How does an antibody grip a surface crowded with charge? This site, on a lipid/polyisoprenoid-binding YceI-like domain-containing protein from Bacteroidota, mixes glutamates and arginines with a few nonpolar side chains across its strands and loops. Covering such a surface displaces water, whose interactions must be replaced.

Target (possibly one domain of the protein): MNFTWIIALIGLTFGQLSDTKLYEVDKGSVYFRSDAPLELIEASSTELKGLINAEERTFAFSVPMSSFEGFNSPLQRVHFNENYMESKQYPNATFSGKIIENIDFTKDGLYTVRAKGQLNVHGIKRERIIRSELQVEEGQIEVRADFTVLLAEHDISIPKIVHQKIAEEIAVEIRAVFLPKTP

Starting antibody Fv: VH: QVQLVQSGAEVKKPGSSVKVSCKASGGSFRNLPFSWVRQAPGQGLEWMGGIIVPSGTTNYAQKFQGRVTITADESTSTAYMELSSLRSEDTAVYYCARLRLSFPFGSSRKIFTLYIWGQGTTVTVSS VL: QSALTQPASVSASPGQSITISCTGTSSDVWLWNYVSWYQQHPGKAPKLLIFDANKRPSGVSHRFSGSKSGNTASLTISGLQAEDEADYYCASYNSNDHTVFGTGTKVTVL

In silico complex, binder last:
């Protein structure tokens, strides 16, 4: 048998010895809302990807900007991607860093943590500390995080002719379920 | 697997009180929310109230307000329900349940679902 | 405390599909996408079948499915089997953070 059989055998033995140290998003969503005086804009993506390394207390999230759907019209989605996010040049928004609190992911319960990391939107990184809620249940981690993004901090300009239709501060909500990642 | 083990059956006289315990076992239990539900013979499920741990915040169904007290001991992973001024119509099976949370978009509120149920405690109120 | 409305009973032959409806008012249900369903066999505690309208906990058969439309949640049991004979309850979460149960449906397998 080839290298594939060796990997399978090593994975079985190694998985038993190493415990669950990596968690991967199984189902994840990002929702955002621009609540401006003249227009409410909402969009969401179900293509959120993410990893948690429980041993190192590190995390990484990524969402393709082109995966956001909703908006008030198809043209608004085009403008979002072409004019504001420049999604061709900056295809993903990301957030990665460390969980400040020491959490034992083998113990079921509800936890409040602070995720400290680099938020990359529109190619501009800003350090954020985002309060997050975790529900650990029988080997799964469900994550909730609600925060805001200032467009100016990420070099996203709002033209004066639409400044009453696009909010300067965007509400963002993340919901994700992480499952143990098999080696 | 988490299990909930409730205290044994009780026979009570009208006007007395009953206190039912619900111990979580078979896992790690920190910050566990609980609800209590009862079922009279041949009847449907009736929500009595719940407690959010660690805050200790309780919420009771209006029907039981003033007669029910729900408490929890986080250190022993045990929830309690005490029902006072018992009447014959309080004869029922009393269930505890460990809650699961859902996090709706667009709200800071949480939704609780009755995920894991205890075996039930029969309380009989008779003269 | 009000209750969500369910049919009192539903019966069908093995292998058929059934659907149990669950309806209520805006005062009984904050969000319909978070309705749950419970199965209860005689003499036993209820068991969670569906949460968040359409999600199954681990170990629940794919024959059980949930949905919602407008102010109605539905539980569908496909490929009905003898062990599906039980009472079924929907539940919602209202604006006062109370759980509101349905009236219950007895399923009989003919």
């Amino acid at each position: 048998m080839n290298f594939t059989w060796i990997i399978a055998l090593i994975g079985l033995t190694f998985g038993q010895l190493s415990d669950t140290k990596l968690y991967e998003v199984d189902k994840g969503s990002v929702y955002f809302r621009s609540d401006a005086p003249l227009e409410l804009i909402e969009a969401s993506s179900t293509e959120l990807k993410g990893l948690i390394n429980a041993e190192e207390r590190t995390f990484a999230f990524s969402v393709p900007m082109s995966s956001f759907e909703g908006f008030n019209s198809p043209l608004q989605r085009v403008h979002f991607n072409e004019n504001y996010m420049e999604s061709k040049q900056y295809p993903n928004a990301t957030f990665s860093g460390k969980i400040i609190e020491n959490i034992d992911f083998t113990k079921d319960g509800l936890y409040t943590v602070r995720a400290k990391g680099q938020l990359n939107v529109h190619g501009i990184k800003r350090e954020r500390i985002i309060r997050s809620e975790l529900q650990v249940e029988e080997g799964q981690i469900e994550v909730r995080a609600d925060f805001t993004v200032l467009l100016a901090e990420h070099d996203i300009s709002i033209p004066k002719i639409v400044h009453q239709k696009i909010a300067e501060e965007i509400a963002v909500e993340i919901r994700a379920v992480f499952l143990p990642k098999t080696p | 697997q988490v299990q909930l083990v409730q205290s044994g059956a009780e026979v009570k006289k009208p006007g007395s009180s009953v206190k039912v315990s619900c111990k979580a076992s078979g896992g790690s239990f920190r910050n566990l929310p609980f609800s209590w539900v009862r079922q009279a013979p041949g009847q449907g499920l009736e929500w009595m109230g719940g407690i959010i741990v660690p805050s200790g915040t309780t919420n009771y169904a209006q029907k039981f307000q003033g007669r029910v007290t729900i408490t929890a001991d986080e250190s022993t992973s045990t929830a309690y329900m005490e029902l006072s001024s018992l009447r014959s119509e309080d004869t029922a099976v009393y269930y505890c349940a460990r809650l699961r949370l859902s996090f709706p978009f667009g709200s800071s509120r949480k939704i609780f679902t009755l995920y894991i149920w205890g075996q039930g405690t029969t309380v009989t109120v008779s003269s | 405390q009000s209750a969500l409305t369910q049919p009192a009973s539903v019966s069908a032959s093995p292998g058929q599909s059934i659907t149990i409806s669950c309806t209520g008012t805006s005062s009984d249900v904050w969000l319909w996408n978070y309705v749950s369903w419970y199965q209860q066999h005689p003499g036993k505690a209820p068991k969670l079948l569906i949460f968040d309208a359409n999600k199954r906990p681990s170990g629940v058969s794919h024959r059980f499915s949930g949905s919602k439309s407008g102010n109605t949640a539905s539980l569908t049991i496909s490929g009905l089997q003898a062990e599906d004979e039980a009472d079924y309850y929907c539940a919602s979460y209202n604006s006062n953070d109370h759980t509101v149960f349905g009236t219950g449906t007895k399923v009989t397998v003919l």

Nothing here is measured: all structures and binding effects are computed. HC and LC mark the binder's heavy and light chains, each numbered sequentially; unprefixed residues belong to the target. Each variant is built on and compared with the reference, the best design so far.

Problem: What does HC p.Pro33Leu, in CDR-H1, do to predicted affinity?

Solution: It raises it greatly. Both proline and leucine rest against Leu110, but HC Asn31 now also packs against Gly109 and Tyr111 and forms a backbone-to-backbone hydrogen bond with Leu110. Removing proline's constraint may let the loop settle closer. This variant becomes the reference.

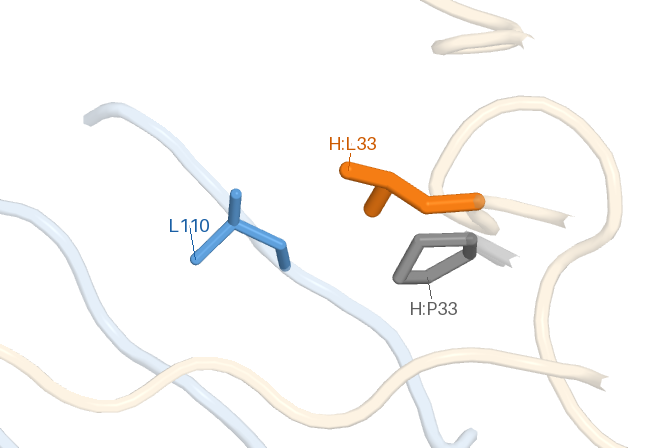
HC p.Pro33Leu beside Leu110, with the old side chain gray, the new one orange and target residues blue. Throughout, dashed lines are the polar contacts of just the one model drawn; the text counts only contacts that most of the models share.

Problem: Does the HC p.Leu101Lys variant, altered in CDR-H3, still hold onto the target as well in the model?

Solution: No, its predicted hold is far weaker. HC Leu101 packs against Leu110, and its backbone hydrogen-bonds to Gln135. With lysine in this reference, the model cannot place the binder reliably, so contacts offer no explanation. The reference stands.

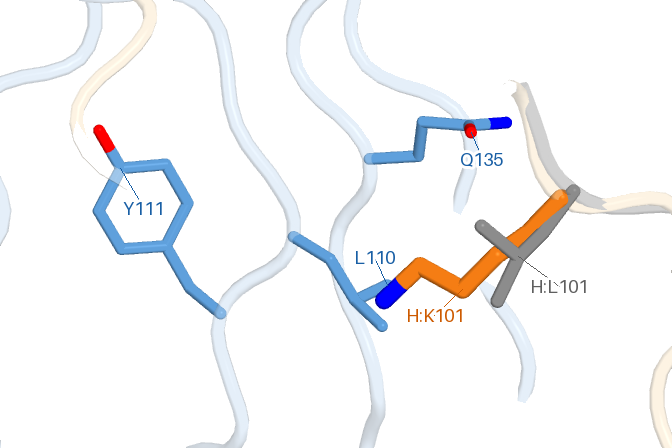
HC p.Leu101Lys laid onto the reference pose, with Leu110, Tyr111 and Gln135.

Problem: If CDR-H1 carried HC p.Leu32Arg, would predicted binding get stronger?

Solution: No, it is expected to weaken sharply. HC Leu32 only grazes Asp108 and Gly109, and the arginine variant has no trustworthy pose. A charged side chain may fit poorly here despite the nearby aspartate. Leucine stays.

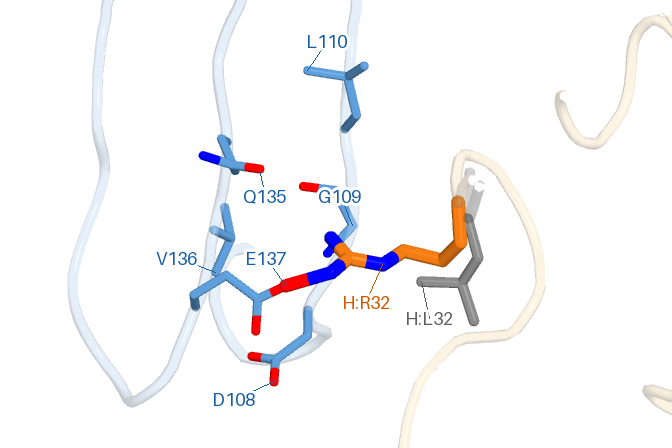
HC p.Leu32Arg with Asp108, Gly109, Leu110 and Glu137.

Problem: What do HC p.Leu32Phe and, in CDR-H2, HC p.Pro54Met do to predicted affinity?

Solution: Together they raise it. HC Phe32 packs against Gly109, whose exposed backbone plausibly suits a flat ring. Framework HC Val2 gains packing on Asp108, and HC Phe103 on Leu110. Neither residue at HC 54 makes lasting target contact, but the mutations are not tested separately, so neither earns sole credit. Both enter the reference.

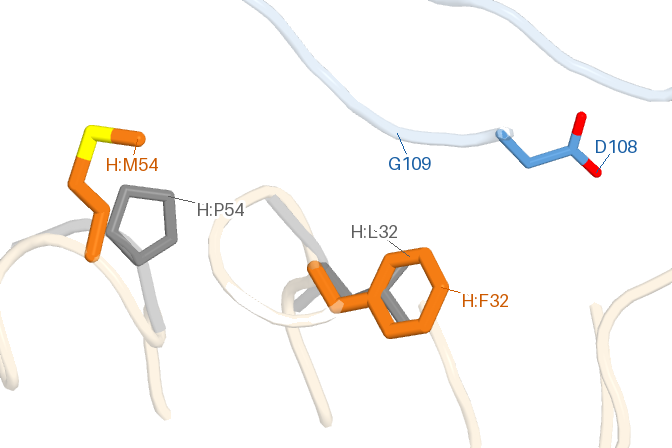
HC p.Leu32Phe and HC p.Pro54Met, with Asp108 and Gly109.

Problem: Does the HC p.Gly27Ser variant, altered in CDR-H1, keep its modelled grip?

Solution: No, it is predicted to hold less well. Glycine skims Lys107 and Asp108, whereas serine hydrogen-bonds to Lys107. However, HC Val2 loses its packing on Asp108, and HC Ser28 trades its backbone-to-backbone bond with Asp108 for another hydrogen bond to that backbone. The new bonds apparently fail to repay the disturbance. Glycine stays.

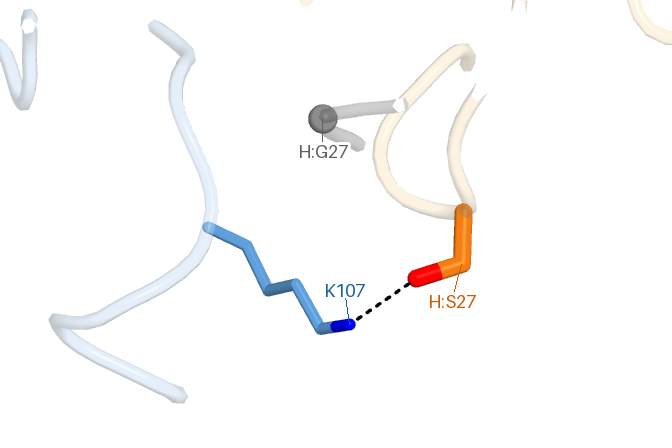
HC p.Gly27Ser and Lys107, with the old binder laid onto the new pose.

Problem: If the binder carried HC p.Gly27Pro, would predicted binding strengthen?

Solution: No, it is expected to weaken greatly. Proline packs against Lys107, but the same two Asp108 contacts disappear, along with HC Phe103's packing on Leu110. Both substitutions suggest that this loop needs glycine's backbone freedom. The reference stands.

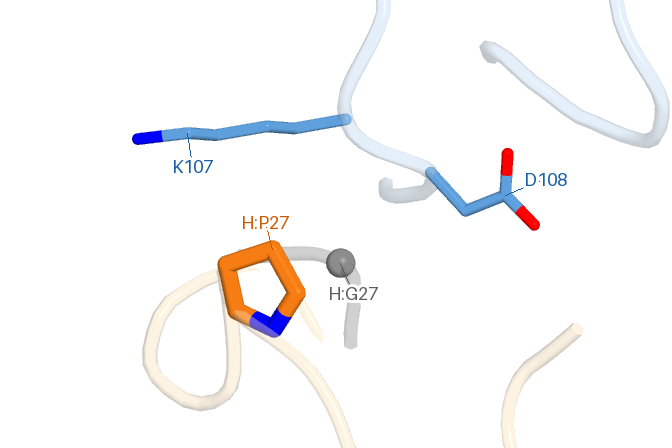
HC p.Gly27Pro with Lys107 and Asp108.

Problem: What do HC p.Arg98Asp and HC p.Ser108Asp, both in CDR-H3, do to predicted affinity?

Solution: They lower it steeply. In the reference, HC Arg98 forms a salt bridge with Glu137, and HC Ser108 brushes Arg144. The variant's pose is uncertain. Aspartate facing Glu137 would plausibly turn attraction into repulsion, although either mutation could contribute. Neither is kept.

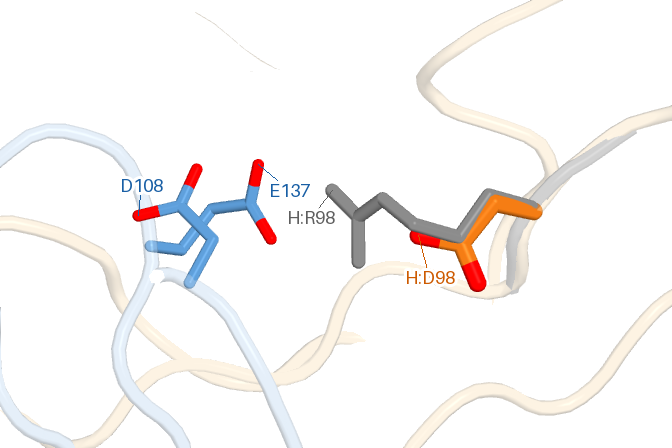
HC p.Arg98Asp laid onto the reference pose, with Asp108 and Glu137.

Problem: With HC p.Ser28Arg and HC p.Asn31Gln in CDR-H1, does the variant hold on as well in the model?

Solution: No, predicted binding weakens. HC 28 retains its backbone bond to Asp108 and packing on Tyr111. HC 31 retains its backbone bond to Leu110 and packing from Gly109 through Tyr111. HC Gln1 even gains a hydrogen bond to Glu138, so the contacts leave the decline unexplained. Both mutations are dropped.

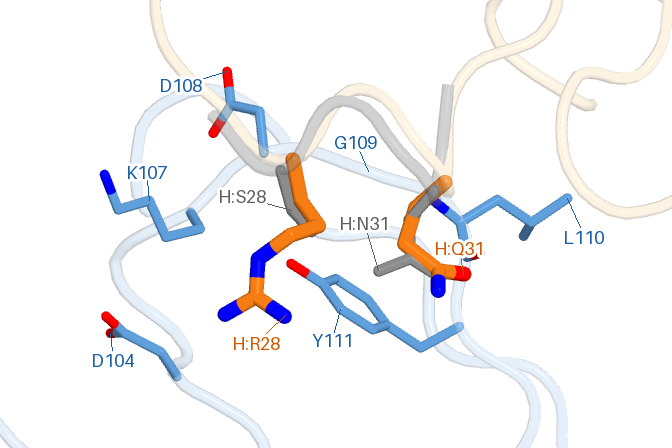
HC p.Ser28Arg and HC p.Asn31Gln, with Asp108, Gly109, Leu110 and Tyr111.

Problem: If CDR-H3 carried HC p.Phe103Tyr and HC p.Gly106Tyr, would predicted binding get stronger?

Solution: No, it is expected to weaken. HC Tyr103 packs against and hydrogen-bonds to Glu133 and keeps the Arg144 and Arg175 contacts, but gives up phenylalanine's packing on Leu110, Gln135, Glu142 and Val143. HC Tyr106 packs against Tyr31 but loses glycine's backbone bond to Glu173. Either trade could be responsible. The reference stands.

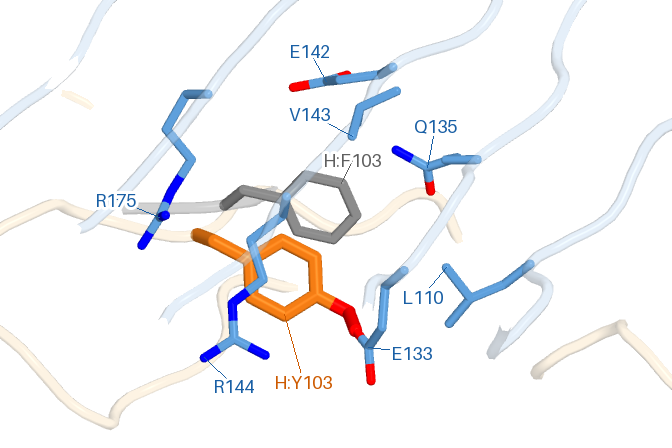
HC p.Phe103Tyr with Leu110, Glu133, Gln135, Glu142, Val143, Arg144 and Arg175.

Problem: What does HC p.Arg98Asn do to predicted affinity?

Solution: It lowers it greatly. Short, neutral asparagine loses the Glu137 salt bridge and finds no stable partner. HC Arg100 picks up Glu137, but HC Phe103 loses contact with Leu110, Gln135 and Val143. HC Arg98 therefore seems both to pair a charge and to position the loop, and it stays.

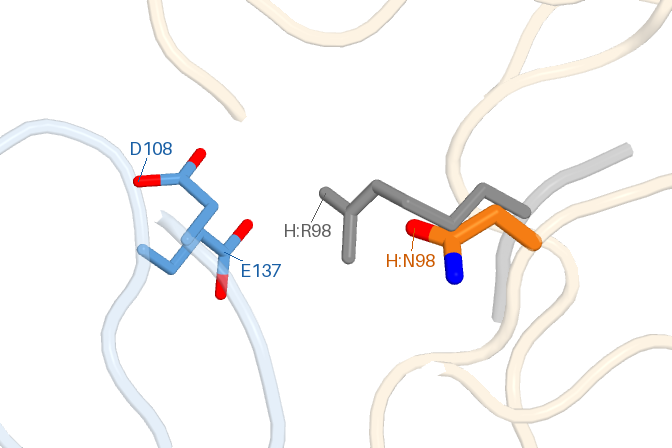
HC p.Arg98Asn with Asp108 and Glu137.

Problem: Does the HC p.Phe105Trp variant, altered in CDR-H3, hold on as well in the model?

Solution: Yes, its predicted hold is about the same. Like phenylalanine, tryptophan lies against Ser29, Tyr31, Glu173 and Arg175. The larger ring apparently fits without finding new partners. The reference keeps phenylalanine.

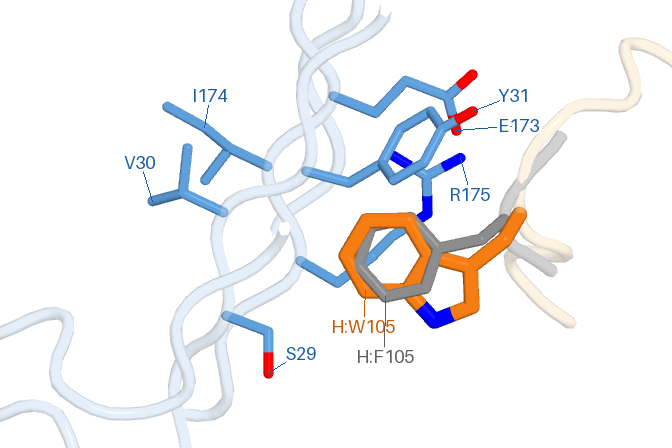
HC p.Phe105Trp with Ser29, Tyr31, Glu173 and Arg175.

Problem: If the binder carried HC p.Ser28Lys and HC p.Ser108Trp, would predicted binding strengthen?

Solution: No, it is expected to weaken sharply. Lysine preserves serine's contacts with Asp108 and Tyr111. Where HC Ser108 merely brushes Arg144, tryptophan packs against Glu133, Arg144 and Asp146 and hydrogen-bonds to Asp146. HC Asn31 also adds a hydrogen bond to Leu110's backbone. These gains cannot explain the loss; covering charged groups with a bulky ring may be costly, but neither mutation is isolated. Both are dropped.

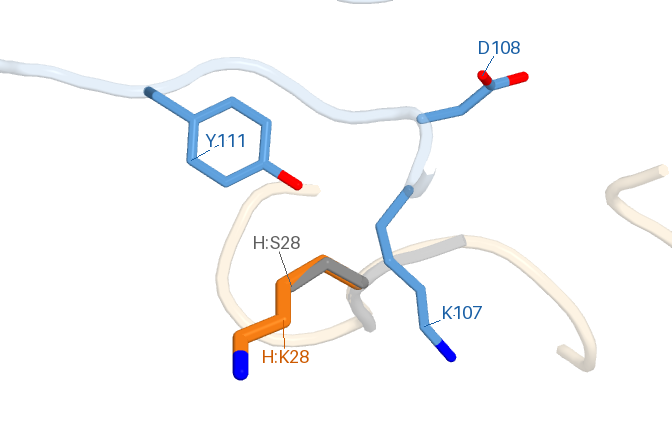
HC p.Ser28Lys with Lys107, Asp108 and Tyr111.

Problem: What does HC p.Phe105Leu do to predicted affinity?

Solution: Nothing meaningful; predicted affinity holds steady. Leucine keeps the packing on Tyr31 and Arg175 while releasing Ser29 and Glu173. Nonpolar contact with the first two seems sufficient, with or without a ring. The reference is unchanged.

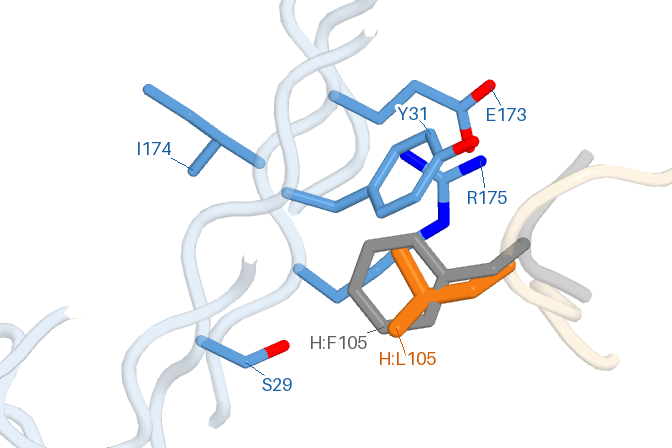
HC p.Phe105Leu with Ser29, Tyr31, Glu173 and Arg175.

Problem: Does the HC p.Ile116Arg variant, altered in CDR-H3, keep its modelled grip?

Solution: Yes, it is predicted to hold about as well. Isoleucine hardly reaches Glu138, whereas arginine forms a salt bridge with it. The cost of shedding water may cancel that attraction. Isoleucine stays.

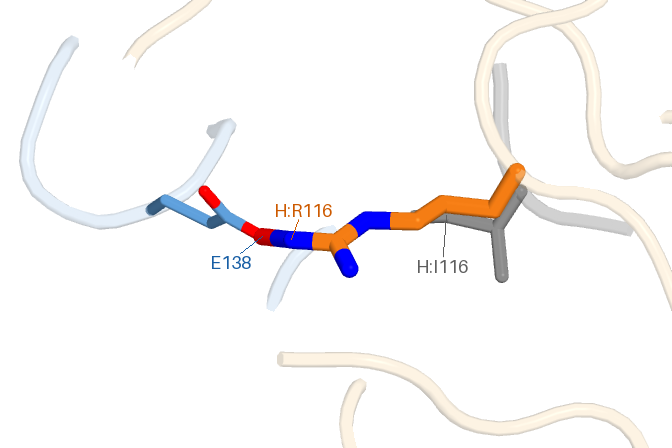
HC p.Ile116Arg beside Glu138.

Problem: If the present reference carried HC p.Leu101Lys, would predicted binding get stronger?

Solution: Yes, it is expected to strengthen. Lysine keeps leucine's packing on Leu110 and backbone bond to Gln135, and adds packing and a salt bridge with Glu133, despite approaching the like-charged Arg144. The same mutation fares far worse in the earlier reference, which lacks HC Phe32 and HC Met54. That pair may steady a pose in which lysine reaches Glu133, although the earlier uncertain pose prevents a firm explanation. This variant becomes the reference.

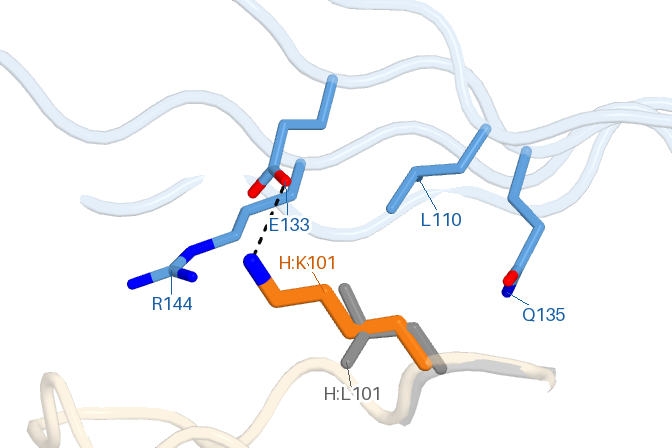
HC p.Leu101Lys with Leu110, Glu133, Gln135 and Arg144.

The best design overall carries HC p.Leu32Phe, p.Pro33Leu, p.Pro54Met and p.Leu101Lys. It is predicted to bind far better than the starting antibody, with a confidently modelled interface.

Final Fv: VH: QVQLVQSGAEVKKPGSSVKVSCKASGGSFRNFLFSWVRQAPGQGLEWMGGIIVMSGTTNYAQKFQGRVTITADESTSTAYMELSSLRSEDTAVYYCARLRKSFPFGSSRKIFTLYIWGQGTTVTVSS VL: QSALTQPASVSASPGQSITISCTGTSSDVWLWNYVSWYQQHPGKAPKLLIFDANKRPSGVSHRFSGSKSGNTASLTISGLQAEDEADYYCASYNSNDHTVFGTGTKVTVL

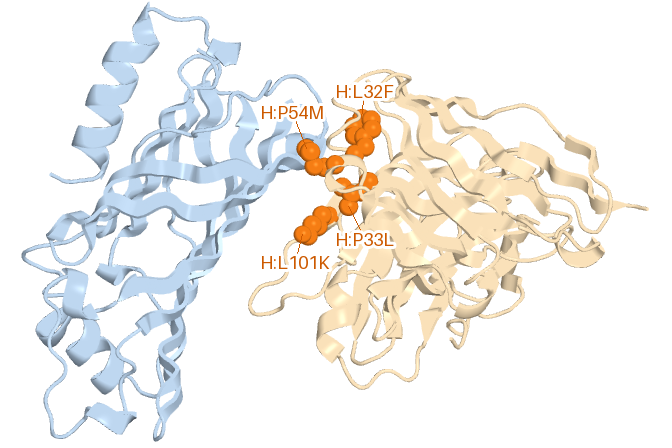
The final complex, with the target pale blue, the binder pale orange and side chains differing from the start as orange spheres.

The predictions favor a binder that follows the target's backbone from Asp108 through Tyr111. In CDR-H1, that means flexible glycine at HC 27, backbone hydrogen bonds from HC Ser28 and HC Asn31, and nonpolar packing by HC Phe32 on Gly109 and HC Leu33 on Leu110.

In CDR-H3, they favor long, positive side chains facing glutamates: HC Arg98 with Glu137, HC Arg100 with Glu142 and, given the HC Phe32 and HC Met54 background, HC Lys101 with Glu133. HC Phe103 packs broadly across the strands, while HC 105 accepts phenylalanine, tryptophan or leucine against Tyr31 and Arg175. The loop's backbone bonds to Arg144, Glu173 and Arg175. At Glu138, HC Tyr115 and the backbone of LC Ser58 supply hydrogen bonds, and an extra salt bridge brings no predicted benefit.

The predictions argue against replacing HC Gly27 or HC Arg98, placing arginine at HC 32, or seeking new contacts at the expense of existing backbone bonds and packing. Longer side chains at HC 28 and 31, tyrosines at HC 103 and 106, and aspartate or tryptophan at HC 108 also look unfavorable, though only paired mutations support that caution.